The target is a MmcQ/YjbR family DNA-binding protein from Lysobacter.

Target sequence: MSEHASVPREILARLNAICLGLPEVHEESAWTGVRWMIGKKNFAHAVMIDRGWPPAYAQAAGRDGPLPVLTFRLPLARVAAPKFARAPFFKPPWFADIVGVAIDAHSDWDELADLIVESYCVLAPKKLVALLDRPRA

Starting binder sequence: EEEEEDEEEEDEFELAGLGRPSSQLAWAVEKIQRIIRENAHDPEAVRRRIRRTIRLLLRAIIRYLLSQ

The two are predicted to dock like this:
Amino acid sequence: MSEHASVPREILARLNAICLGLPEVHEESAWTGVRWMIGKKNFAHAVMIDRGWPPAYAQAAGRDGPLPVLTFRLPLARVAAPKFARAPFFKPPWFADIVGVAIDAHSDWDELADLIVESYCVLAPKKLVALLDRPRA
Amino acid sequence: EEEEEDEEEEDEFELAGLGRPSSQLAWAVEKIQRIIRENAHDPEAVRRRIRRTIRLLLRAIIRYLLSQ
């Protein structure tokens, strides 16, 4: 189980700060890393690709690692946007609405936070979504 | 129920990411052990949840085989 590297602590701390700031979110360990949940729904999942494992993630990202990645959900119209067809994004092929992004020193954390919140809004109850104020004023 | 449908979708995400049958089988064994432990007082829930887990595992294995 722990034969492969884990997502770096500093990256998890940044993701925790974003995700746990949203209403009724909890963190959960998964077989393939760490995920953030609203109820039973996973809106963000951090995975460490290492030595080609997990194989499906390595293949989708086109890299064997070590490479931390984040996956999240988007409406299909958003998934089709050209930005998600190129680095640092990649498209896992096993679900239509999932998008992945490689995380490194050049990552745009403001953009990542916006994408995570958008994923949350796709999955969360409408009442909780209504509590959010996300204008970039 | 909606909670079980959400759990099924999450299980499908996990299985897809594991990517190959050996990892997927190991995951399913652990999942079934947890189902039995957490639902020991409700035999119908145990049977229902195990069947769902097996169905999801088979679907994942078939997807893998078709992608070879």

Every structure and binding effect here is computed, not measured, and each verdict reflects how a structure prediction model scores the interface.

## Step 1

What does L18A+G19D do where the binder's first helix runs into a loop?

The pair is inferior by the score, so the starting sequence remains the working design. It shortens a hydrophobic side chain and replaces a flexible glycine with an acid. Neither version docks reliably, so contacts cannot explain the result.

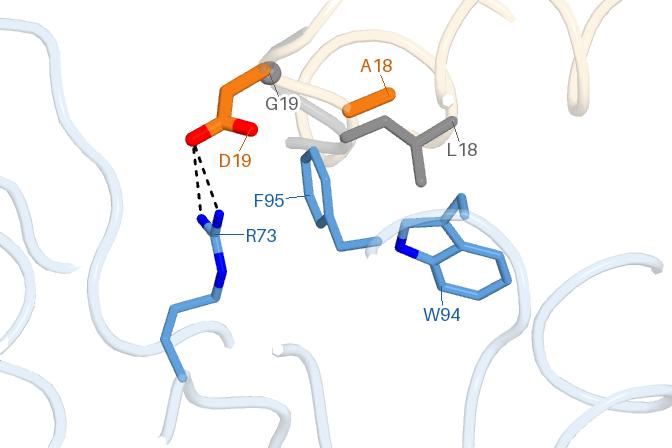
L18A+G19D near target R73, W94 and F95, with the old binder laid onto the new pose (old side chains gray, new orange, target residues blue). Each close-up shows one of several predicted models, with close polar atoms joined by dashes; some don't hold up in repeat predictions, and the text doesn't count them.

## Step 2

How does A26L fare in the second helix?

It is predicted to be deleterious and is dropped. Leucine needs more room than alanine, but the binder's placement is too uncertain to identify a clash.

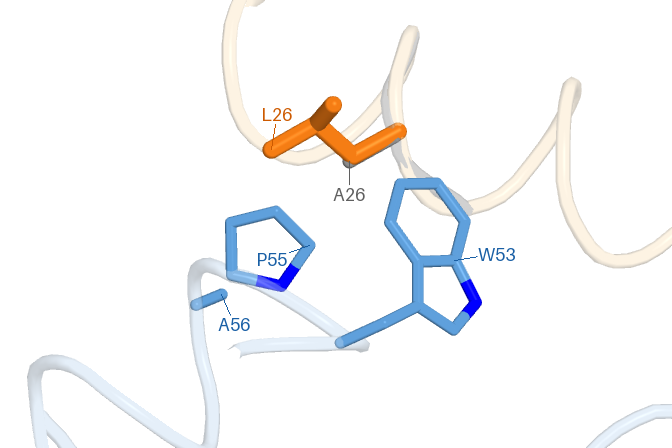
A26L near target W53, P55 and A56, with the old binder superimposed on the new pose.

## Step 3

What comes of E14V in the first helix?

It is predicted to diminish binding and is not kept. Valine removes a charge and suits helices less well, though no dependable pose shows whether either matters.

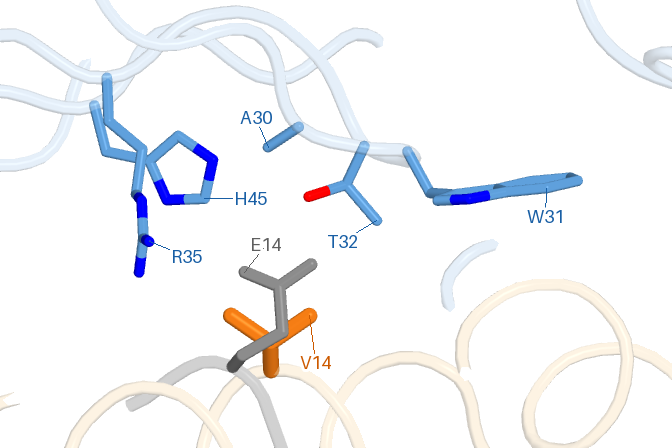
E14V with target A30, W31, T32, R35 and H45.

## Step 4

What if E10K+E14R reverses two charges on the first helix?

This variant is inferior by the score, and the starting sequence stays. With both poses uncertain, the loss cannot be traced to a contact or to either mutation.

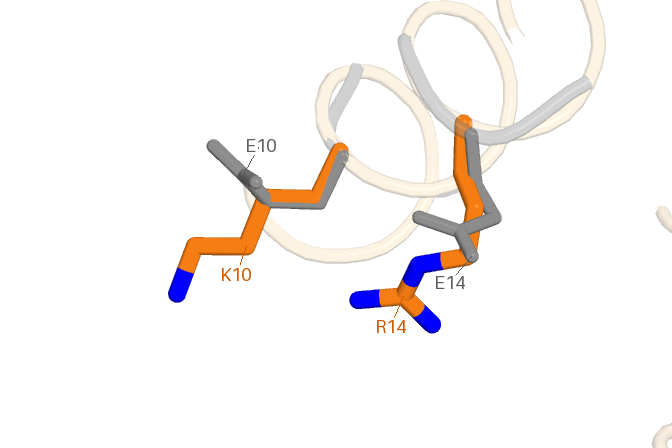
E10K+E14R, with the old binder laid onto the new pose and no target residue close enough to draw.

## Step 5

What does E12Y do in the first helix?

It is predicted to boost binding and enters the working design. The binder now has a credible pose, with Y12 resting against target F95. An aromatic ring plausibly suits that phenylalanine better than a charged glutamate does.

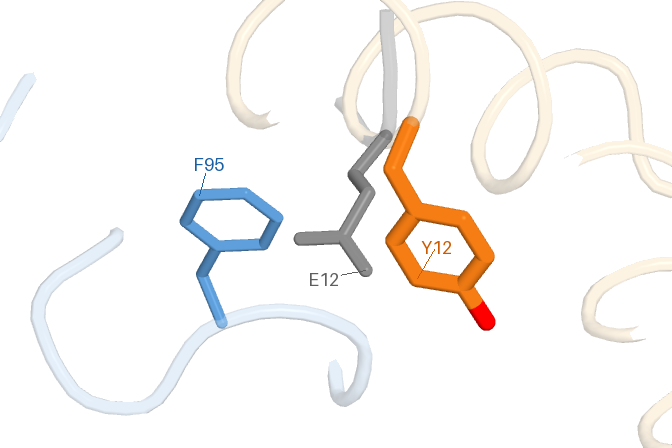
E12Y beside target F95.

## Step 6

How does the second helix respond to A26G?

The mutation is predicted to be strongly deleterious, so alanine stays. Binder A26 lies against target W31, whereas the glycine variant has no reliable placement. Losing the methyl group may both remove that contact and loosen the helix.

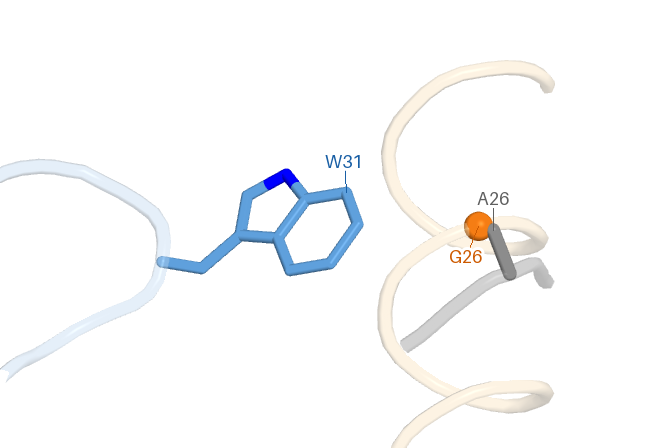
A26G beside target W31.

## Step 7

What follows from D6N+G17E, both in the first helix?

The pair is far inferior by the score and is discarded. Binder D6 lies against target K41, and G17 grazes target T32, P54, A56, Y57 and W94; the variant's pose is uncertain. Neutralizing an acid beside lysine, crowding the glycine site, or both could be responsible.

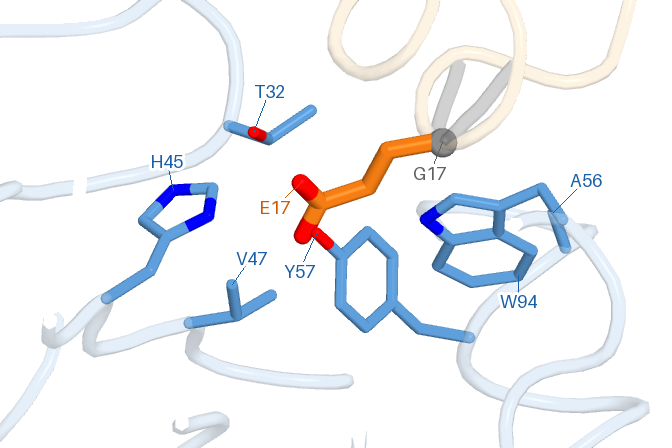
G17E laid onto the earlier pose, near target T32, A56, Y57 and W94.

## Step 8

What about L18Y+R20K, spanning the first helix and the loop?

Together they are predicted to diminish binding, and neither is kept. Binder L18 contacts target W31 and T32, and R20 meets target P55, but the variant docks unreliably. Tyrosine may be too bulky here, although its effect is not isolated.

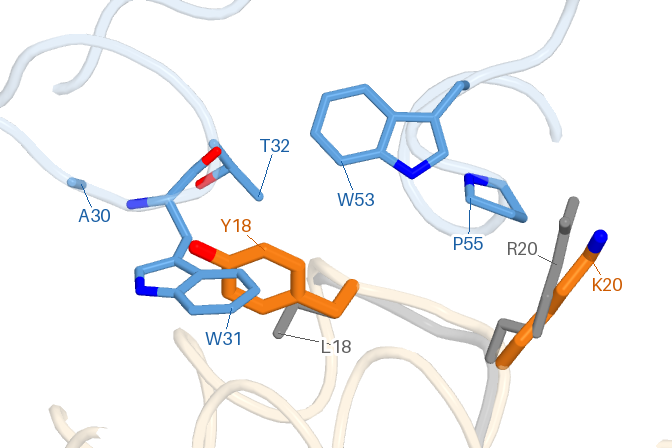
L18Y+R20K overlaid on the earlier pose, with target W31, T32, W53 and P55.

## Step 9

How does A26N compare in the second helix?

It is inferior by the score, and alanine is retained. Confidence in the pose disappears, along with the defined contact to target W31. Since leucine and glycine also lose, the site seems to prefer a small, nonpolar, helix-forming residue.

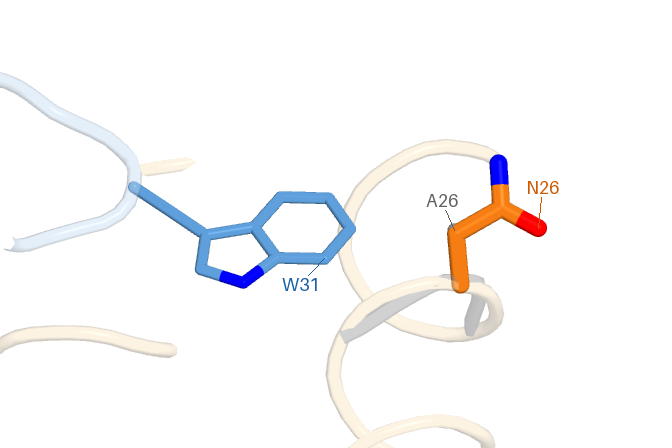
A26N placed on the earlier pose, beside target W31.

## Step 10

What happens with L18D at the end of the first helix?

The change is predicted to be deleterious and is set aside. Leucine covers target W31 and T32, while the aspartate variant finds no convincing position. A short, charged side chain is probably a poor substitute against tryptophan's ring.

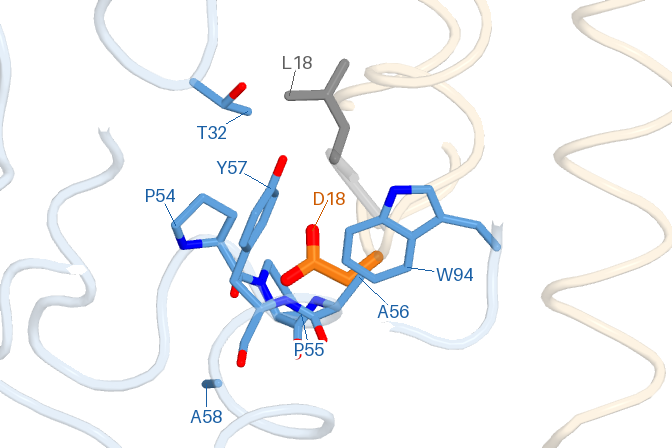
L18D laid onto the earlier pose, near target T32, P54, P55, A56 and Y57.

## Step 11

What does E30K+R63N do across the second and third helices?

It is predicted to diminish binding sharply and is rejected. Binder E30 both touches and hydrogen-bonds to target W31, and R63 leans on target W94; the variant cannot be placed confidently. Lysine cannot accept a hydrogen bond as glutamate can, and asparagine lacks arginine's reach, so either may contribute.

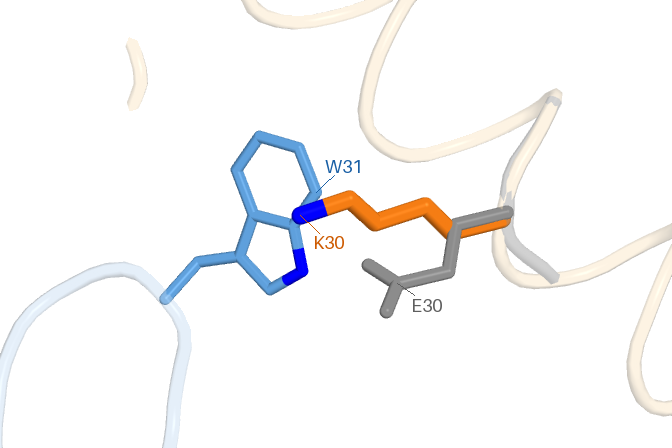
E30K superimposed on the earlier pose, beside target W31.

## Step 12

How does the first helix take E9I+F13Y?

The variant is inferior by the score, leaving the working design unchanged. Binder E9 forms a salt bridge with target R73 and touches F95, while binder F13 sits against target F95 and I98. The new pose is unreliable. Isoleucine cannot form that bridge, but the added tyrosine hydroxyl could also matter.

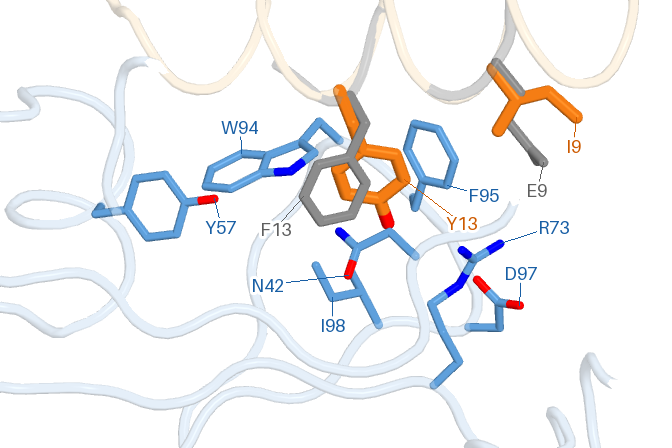
E9I+F13Y laid onto the earlier pose, with target R73, W94, F95 and I98.

## Step 13

What is the effect of A16L+G19L in the first helix and adjoining loop?

The pair is predicted to be highly deleterious and is dropped. Binder A16 nestles against target W94 and G19 just brushes target A56, whereas the variant has no trustworthy pose. The leucines may crowd these sites, or the loop may need glycine's flexibility.

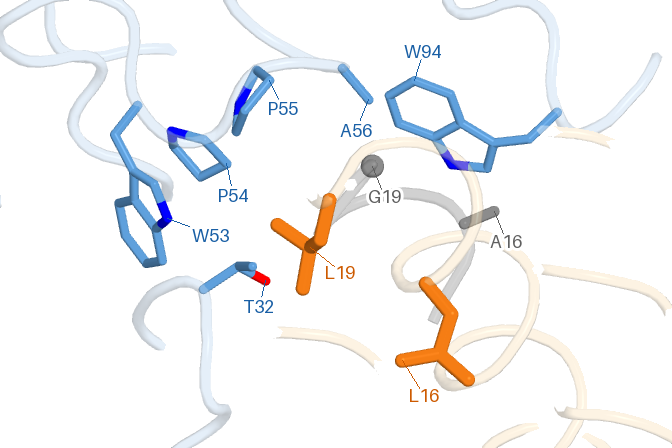
A16L+G19L overlaid on the earlier pose, near target W53, P55, A56 and W94.

## Step 14

What does F13D do in the first helix?

It is far superior by the score and joins E12Y in the working design. Phenylalanine contacts target F95 and I98; aspartate keeps F95 and adds a hydrogen bond to target W94. That bond, perhaps helped by the smaller side chain, appears to outweigh losing both the I98 contact and binder E10's contact with target M37.

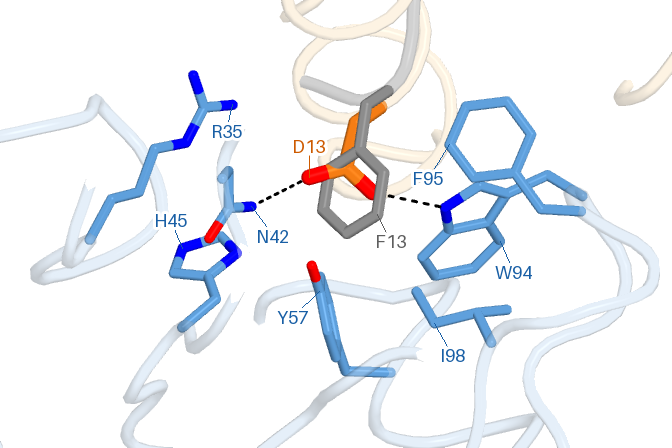
F13D with target N42, H45, W94, F95 and I98.

## Step 15

How does E10N fare, one helical turn away?

It is predicted to be beneficial and is carried forward. Glutamate makes a salt bridge with target R35, touches K41 and N42, and hydrogen-bonds to N42. Asparagine gives these up, keeps a backbone hydrogen bond to R35 and gains a bond to the backbone of target K40. Binder D6 also gains a salt bridge with target K41, so the benefit may come from the rearranged polar network.

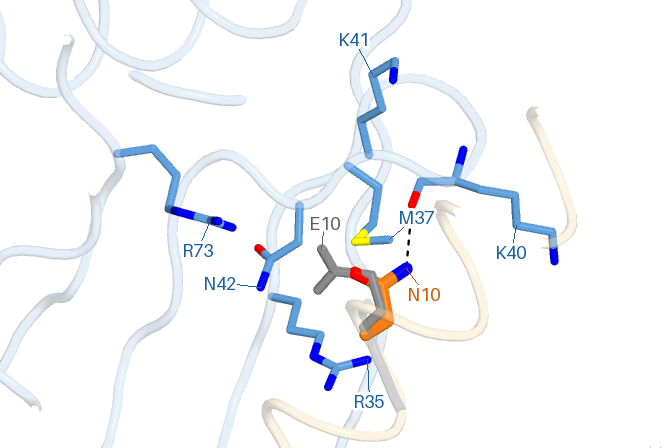
E10N with target R35, K40, K41 and N42.

## Step 16

What results from R20Q+S23D, in the loop and second helix?

The pair is predicted to boost binding, and both mutations are kept. Glutamine preserves arginine's contact with target P55. Serine only skims target W31 and W53, whereas aspartate hydrogen-bonds to W53. This may offset the loss of binder R63's hydrogen bond to the backbone of target P93, but neither mutation is tested alone.

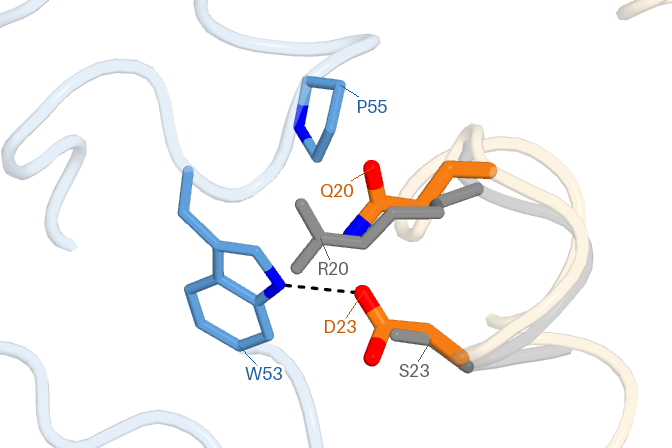
R20Q+S23D with target W53 and P55.

## Step 17

What does D13Y do in the first helix?

It is inferior by the score, so aspartate stays. Tyrosine touches target N42, H45, F95 and I98 and hydrogen-bonds to T71, but the bond to target W94 goes, as does binder E14's packing against target T32. The wider contact apparently does not repay those losses.

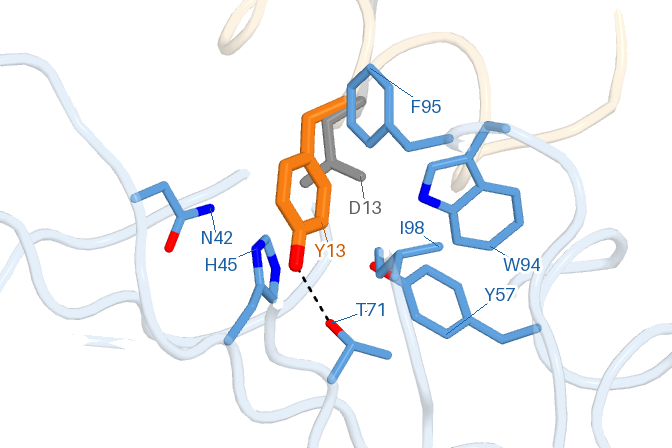
D13Y with target N42, H45, T71, W94, F95 and I98.

## The resulting design

Which design scores best overall?

It carries E10N+E12Y+F13D+R20Q+S23D, is far superior to the start by the score, and has a confidently predicted interface.

Final binder sequence: EEEEEDEEENDYDELAGLGQPSDQLAWAVEKIQRIIRENAHDPEAVRRRIRRTIRLLLRAIIRYLLSQ

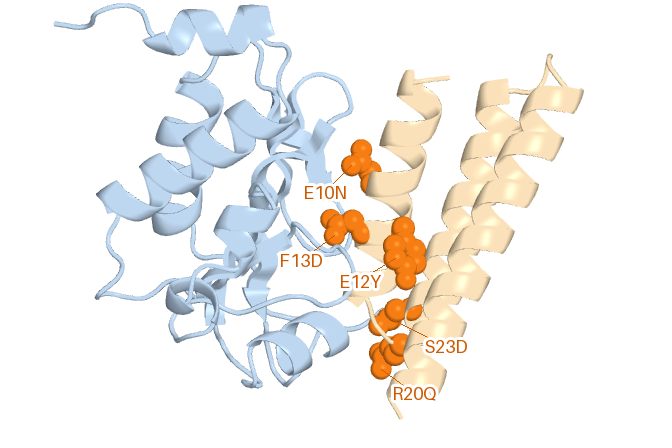
The final complex, with the target pale blue, the binder pale orange and side chains that differ from the start as orange spheres.

What does this target want from a binder?

The predictions favor packing against its aromatic residues while offering hydrogen-bond partners to its tryptophans. Single mutations support tyrosine at binder position 12 against target F95, aspartate at 13 bonding to target W94, and asparagine at 10 near target R35 and K40.

In the modelled interface, binder D6 and E9 pair with target K41 and R73. Binder E14, L18, A26, W27 and E30 surround target W31, with both glutamates making hydrogen bonds. Binder D23 bonds to target W53, Q20 meets target P55, and binder A16 and R63 rest on target W94.

The predictions disfavor an aromatic ring at binder position 13, valine at 14, aspartate at 18, and glycine, leucine or asparagine in place of A26. More tentatively, since the evidence comes from paired mutations, they favor keeping binder positions 16, 17 and 19 small and positions 6, 9 and 30 acidic.